Client: My target is phosphopantetheine adenylyltransferase from Spirochaetia, with this sequence: MIVRERTAMLPGSFDPPTNGHIDIIERSAKLYEKLYVVVADNVQKQCLFTPDERMEMLRQILKNNHNIEVVSYRGLVVDFARQHNVGVMVRGVRALVDFGYEFELAMTNKQLNPDLEILFMPTSPKYFQLRSSAIKEMAAYGADISPMVPPLVVQLMRNRIKLLTL

The starting design is a 72-residue minibinder: SNYSPADNERVRRTAEAYKEDVRRRVDAGEDLTEIIRIALRYAQKLDGMPGDAPVTQEAKNKVLRVIAAAMQ

Predicted starting complex, target first:
Amino acid sequence: MIVRERTAMLPGSFDPPTNGHIDIIERSAKLYEKLYVVVADNVQKQCLFTPDERMEMLRQILKNNHNIEVVSYRGLVVDFARQHNVGVMVRGVRALVDFGYEFELAMTNKQLNPDLEILFMPTSPKYFQLRSSAIKEMAAYGADISPMVPPLVVQLMRNRIKLLTL
Amino acid sequence: SNYSPADNERVRRTAEAYKEDVRRRVDAGEDLTEIIRIALRYAQKLDGMPGDAPVTQEAKNKVLRVIAAAMQ
């Protein structure tokens, strides 16, 4: 019982990982004995990076956080939680309009897995408007994204965008 | 079990109809926030039907998993 509540998951696309993602991941890792960072493997979404590439980015960025396990998963996050004995799912929230969507999804997920607690973590004000889609668009225009993503991601974004525009 | 096989079968058939409706709405590109509200209402209706608890829970899961997959 108490062991399950000491294990959390934080699912997301992480395409690419942003400083906002890393902030909520590191804050969550301090609250739990173990944190799964779960990269969504959704074959119906067009992502800039593959799930393996996103996992490797996260593993490098988070290498000094020894209680974090980065995995990919294809399927419902509530099933992952059941299979890995996860007691808590953390969702980052940036804005009120996002909260409405997230709240309704959380109500549905709670009905699918009643043993899973779903907690919302507001993003740090420094990062509250960082969206992966906006960062992708800025990178495509050649804008400086270094304040928005970890240094590793800056070069990987520029390289990937350059290949797609050739 | 406190309910008849006919009661339980009615729950399963109703859930299948609800699941198909939710699937159709997702495939049609309707607003996912509205679809999830509809699906939650379907789950409440299933709760109100005569049926064994495990049967009703399975029925609700069939409906809710469709919209959860589309939203996450």

How does it sit?

Consultant: Every structure and effect discussed here is a prediction, with no binding measurements behind it. The binder lies against a largely helical patch of the target. From its second helix, Ile36 rests on target Glu104 and Thr108, and Arg37 forms a salt bridge with Glu104.

From its third helix, Asn61, Leu64 and Arg65 gather around target Leu112, while Met71 meets Tyr101 and Leu105. The binder's last residue, Gln72, lies against target Leu76 and Val77 and hydrogen bonds to the backbone of Gly75 and Val77.

Client: What does Arg65→Leu do to the binder?

Consultant: It ranks far lower than the starting design, our incumbent. Arg65 lays its long side chain against target Leu76 and Leu112 and forms a salt bridge with Asp79. Leucine keeps the hydrocarbon character but cannot pair with an acid, which may be the cost. The mutant has no reliable placement, so its contacts are unknown.

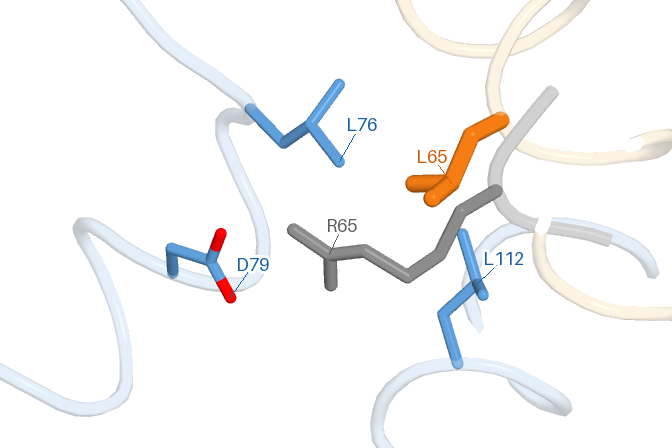
Arg65→Leu near target Leu76, Asp79 and Leu112, with the old side chain gray, the new one orange and target residues blue. Only one of the repeated predictions is pictured each time, with dashes for its possible hydrogen bonds; the description keeps to bonds found in a majority of the models.

Client: And Arg65→Val?

Consultant: Predicted affinity is again much lower, and the docking is uncertain. Valine is short and uncharged, so it probably cannot span the target's two leucines or reach Asp79.

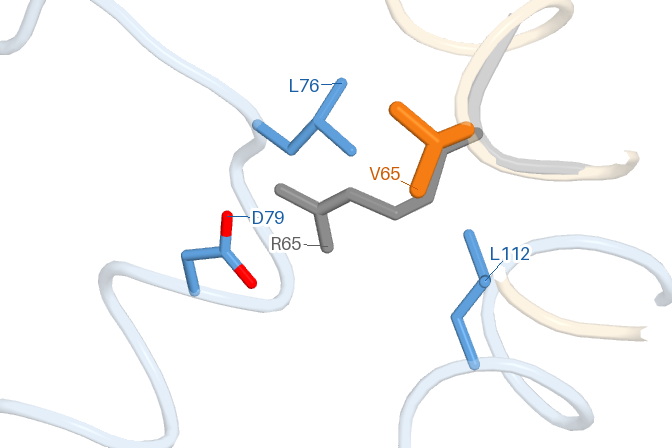
Arg65→Val laid onto the earlier pose, with target Leu76, Asp79 and Leu112.

Client: How does Asn61→Asp fare?

Consultant: It underperforms in silico. Asn61 touches target Leu112, and aspartate puts a negative charge on nearly the same shape. That may be unwelcome beside a hydrophobic residue, though there is no dependable model to confirm it.

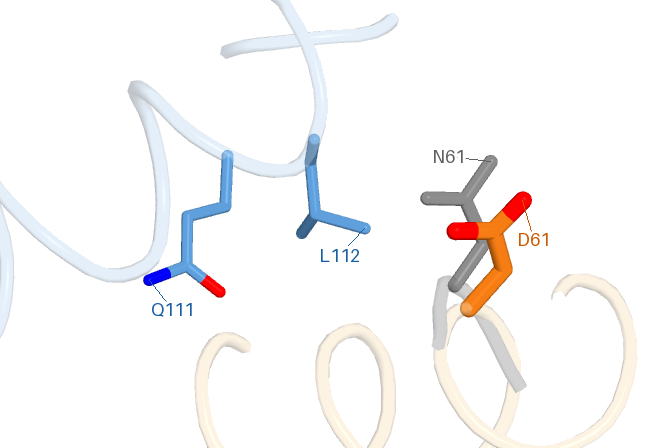
Asn61→Asp beside target Gln111 and Leu112.

Client: What about Leu64→Lys?

Consultant: That mutant ranks far lower and finds no convincing position on the target. Leu64 nestles against target Thr108, Gln111 and Leu112. Lysine plausibly fits less snugly, and none of those neighbors can balance its charge.

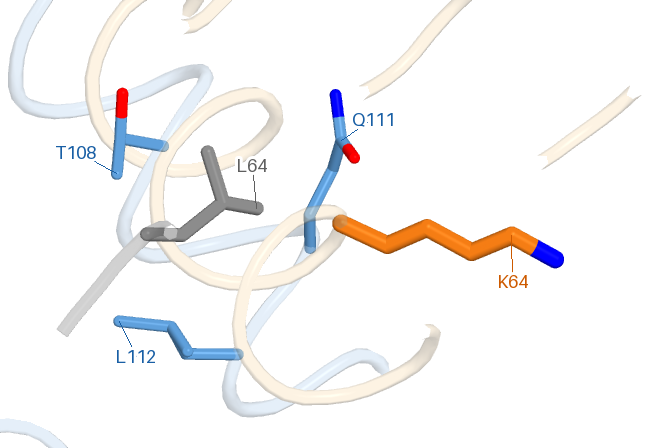
Leu64→Lys laid onto the earlier pose, with target Thr108, Gln111 and Leu112.

Client: And Arg65→Gln?

Consultant: It underperforms in silico by a wide margin, with its placement unresolved. Glutamine can donate hydrogen bonds, but it is shorter than arginine and neutral. Polarity alone apparently cannot replace the salt bridge to target Asp79 and the packing along the way.

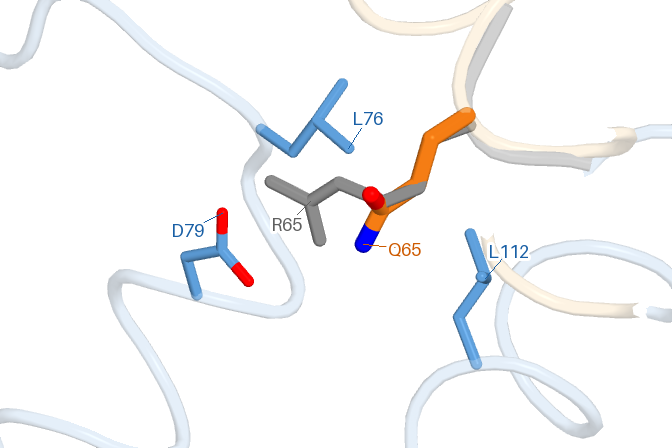
Arg65→Gln laid onto the earlier pose, with target Leu76, Asp79 and Leu112.

Client: What happens with Leu64→Tyr?

Consultant: Predicted affinity falls sharply, and no trustworthy arrangement emerges. The ring may be too bulky for the space by target Thr108, Gln111 and Leu112. Taken with lysine, this suggests a preference for a compact, nonpolar side chain.

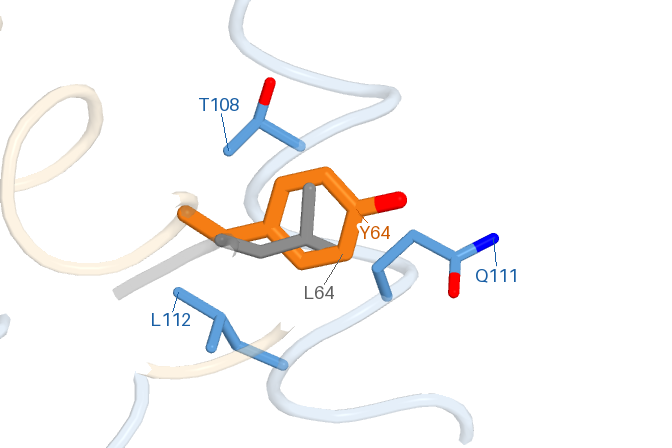
Leu64→Tyr beside target Thr108, Gln111 and Leu112.

Client: How about Asn61→Ser?

Consultant: It ranks about level with the incumbent. The binder sits differently, however: Ser61 hydrogen bonds to target Glu104, where asparagine touched Leu112. This is an alternative arrangement with no clear advantage, and the mutation is not kept.

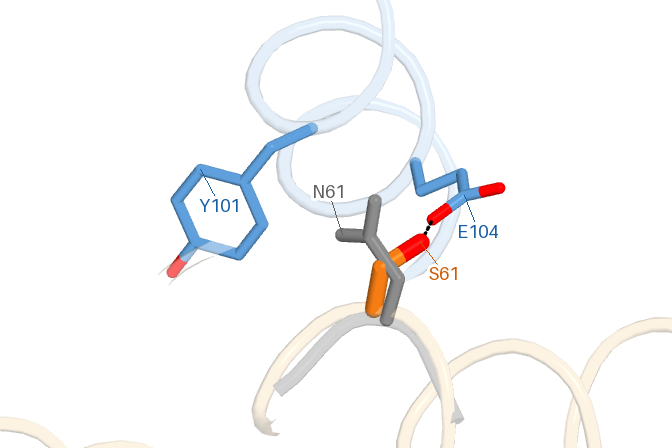
Asn61→Ser with the old binder laid onto the new pose, showing target Tyr101 and Glu104.

Client: What does Arg65→Lys give?

Consultant: A much lower ranking, with no settled docking. Lysine keeps the positive charge, so charge alone seems insufficient. Arginine's longer reach and flat guanidinium group, which can donate several hydrogen bonds, may let it engage target Asp79 while covering Leu76 and Leu112.

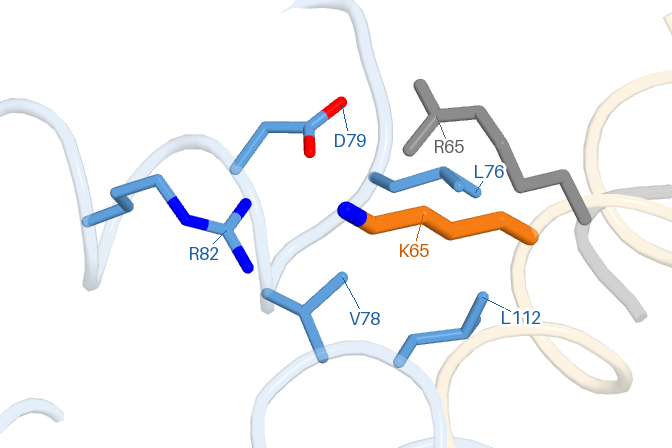
Arg65→Lys laid onto the earlier pose, with target Leu76, Val78, Asp79, Arg82 and Leu112.

Client: And Met71→Ile?

Consultant: Its predicted affinity is lower. Met71 lies against target Tyr101 and Leu105, with a backbone hydrogen bond to Tyr101. Isoleucine is also hydrophobic, but it branches close to the backbone and may follow that surface less well than flexible methionine. Where this mutant sits is unclear.

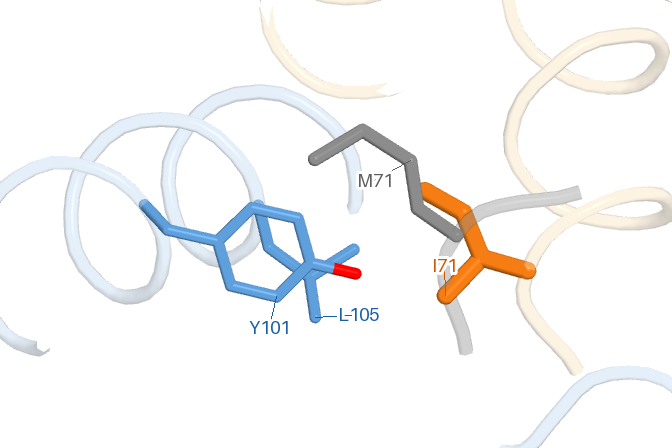
Met71→Ile beside target Tyr101 and Leu105.

Client: How does Asn61→Arg compare?

Consultant: It ranks lower, and its position is in doubt. Both charges have now fared worse than asparagine beside target Leu112, which suggests a neutral residue suits this spot.

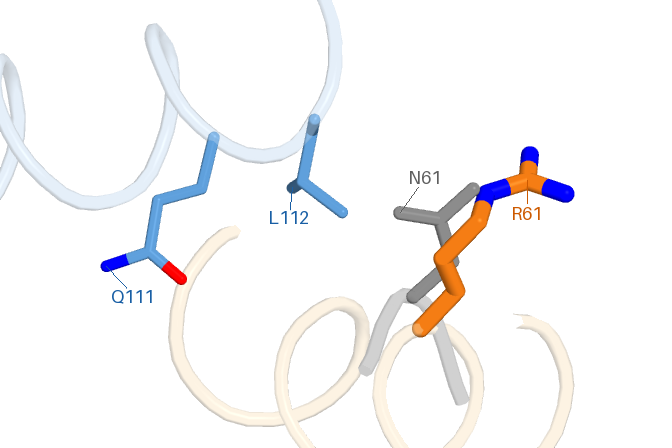
Asn61→Arg beside target Gln111 and Leu112.

Client: And Asn61→Val?

Consultant: Predicted affinity is essentially unchanged. As with serine, the binder adopts another pose, this time with Val61 against target Tyr101 in place of the Leu112 contact. Small neutral residues seem tolerated, although they do not preserve the arrangement. The starting design remains the incumbent.

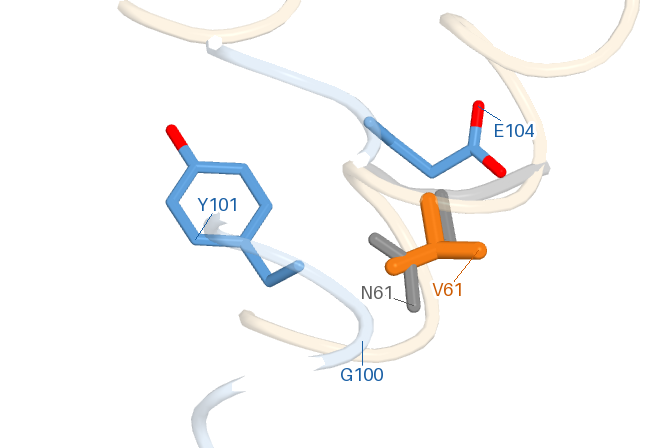
Asn61→Val with the old binder laid onto the new pose, showing target Gly100, Tyr101 and Glu104.

Client: What comes of Ala17→Leu?

Consultant: It performs about the same in silico and is not carried forward. This position is in the binder's first helix, and neither side chain makes lasting contact with the target, so the added bulk has little to act on.

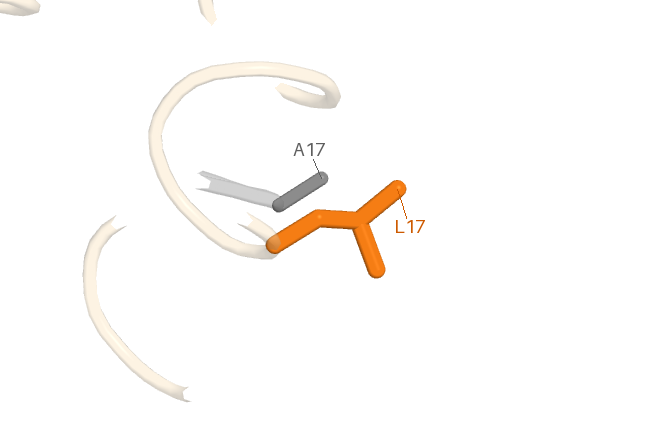
Ala17→Leu, with no target residue close enough to be drawn.

Client: And Arg65→Gly?

Consultant: It ranks far lower, with no reliable placement. Glycine has no side chain to meet target Leu76, Asp79 or Leu112, and it may also loosen the binder's helix.

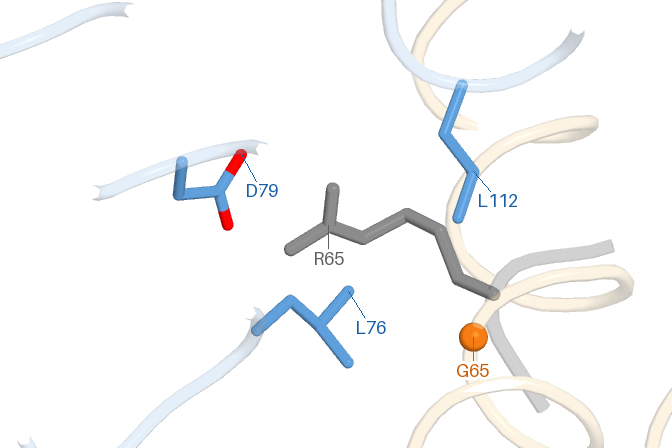
Arg65→Gly near target Leu76, Asp79 and Leu112.

Client: What about Leu40→Arg?

Consultant: It far outperforms the incumbent in silico and takes its place. Leu40, in the second helix, only grazes target Thr108 and Gln111, whereas arginine reaches Glu104 and forms a salt bridge.

The surrounding contacts shift too. Binder Ile67 now meets Thr108 and Met71 meets Glu104, while Ile36 leaves Thr108 and Arg37 loses its own bridge to Glu104. Since one bridge replaces another, the gain probably reflects a better placed arginine and the repacking around it.

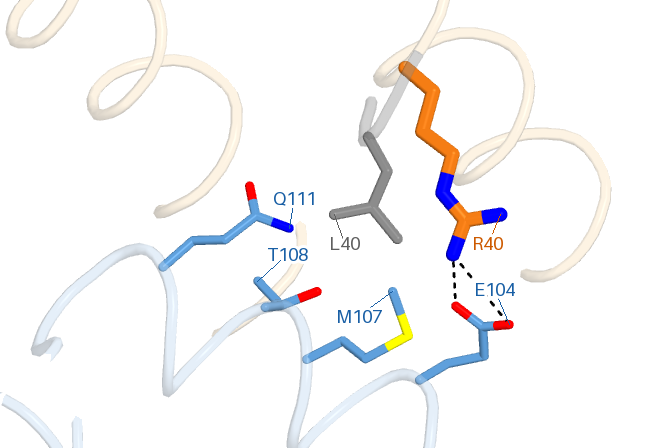
Leu40→Arg beside target Glu104, Met107, Thr108 and Gln111.

Client: What does Leu32→Phe do in that background?

Consultant: It ranks higher and becomes the incumbent. Leu32, also in the second helix, hardly reaches target Tyr101, but phenylalanine rests against it. The broader aromatic side chain likely covers the tyrosine better. Binder Gln72 also picks up a contact with target Leu105.

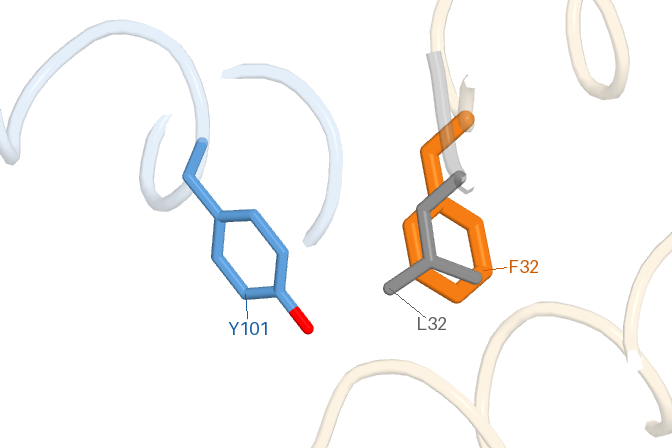
Leu32→Phe beside target Tyr101.

Client: And Ile36→Ala?

Consultant: Predicted affinity is higher, so this mutation joins the incumbent. Ile36 lies against target Glu104, while alanine only brushes Glu104 and Thr108. Its neighbors gain contacts: binder Thr33 now meets Tyr101 and Glu104, and Arg37 leans on Glu104.

Removing bulk may let the second helix settle closer to the target. The gain comes even though binder Ile67 leaves Thr108 and Gln72 leaves Leu105.

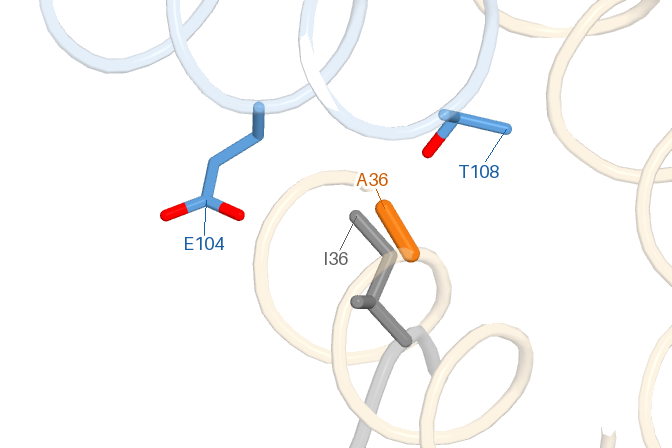
Ile36→Ala beside target Glu104 and Thr108.

Client: How does Arg40→Met fare?

Consultant: It underperforms heavily in silico, and arginine stays. In the incumbent, Arg40 forms a salt bridge with target Glu104, hydrogen bonds to that residue's backbone and to Thr108, and lies along Met107 and Gln111. Methionine keeps only the Gln111 contact, and binder Thr33 loses touch with Tyr101. Like leucine earlier, it is nonpolar, which suggests that arginine's charged, hydrogen-bonding tip matters here.

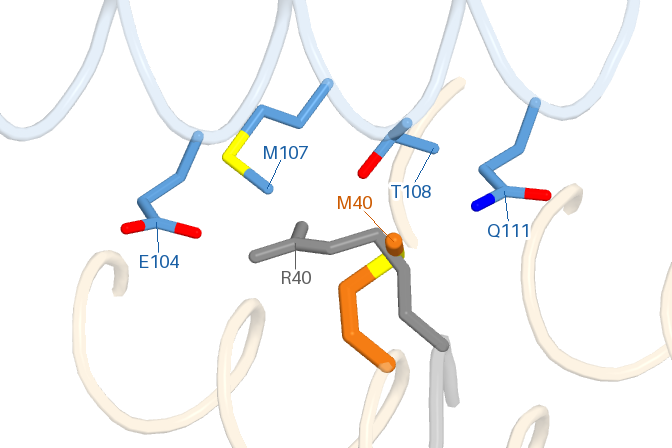
Arg40→Met beside target Glu104, Met107, Thr108 and Gln111.

Client: Which design comes out on top?

Consultant: The one carrying Leu32→Phe + Ile36→Ala + Leu40→Arg. It ranks far higher than the start, and its interface is confidently predicted. Its sequence is: SNYSPADNERVRRTAEAYKEDVRRRVDAGEDFTEIARIARRYAQKLDGMPGDAPVTQEAKNKVLRVIAAAMQ

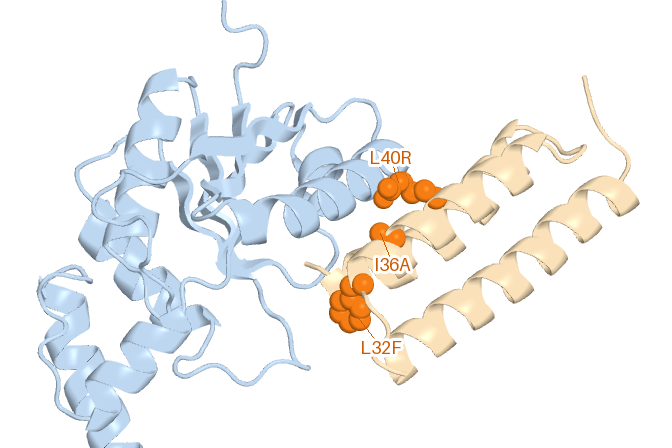
The whole final complex, with the target pale blue, the binder pale orange and the side chains that differ from the start as orange spheres.

Client: What does this target want from a binder?

Consultant: The predictions favor two arginines, each pairing with a target acid while packing along its length: Arg40 at Glu104, and Arg65 at Asp79 beside Leu76 and Leu112. Nonpolar residues rank far lower at both positions, and even lysine does not substitute at 65.

Around these, they favor hydrophobic side chains of the right shape: an aromatic at 32 against target Tyr101, leucine at 64 against Thr108 and Leu112, and flexible methionine at 71 across Tyr101, Glu104 and Leu105. A small residue at 36 seems to make room for binder Thr33 and Arg37, the latter again bridging to Glu104 in the final design. Binder Gln72 holds the target backbone at Gly75 and Val77, though no mutation tests its importance.

The predictions argue against a charge at binder position 61, lysine or tyrosine at 64, and isoleucine at 36 or 71.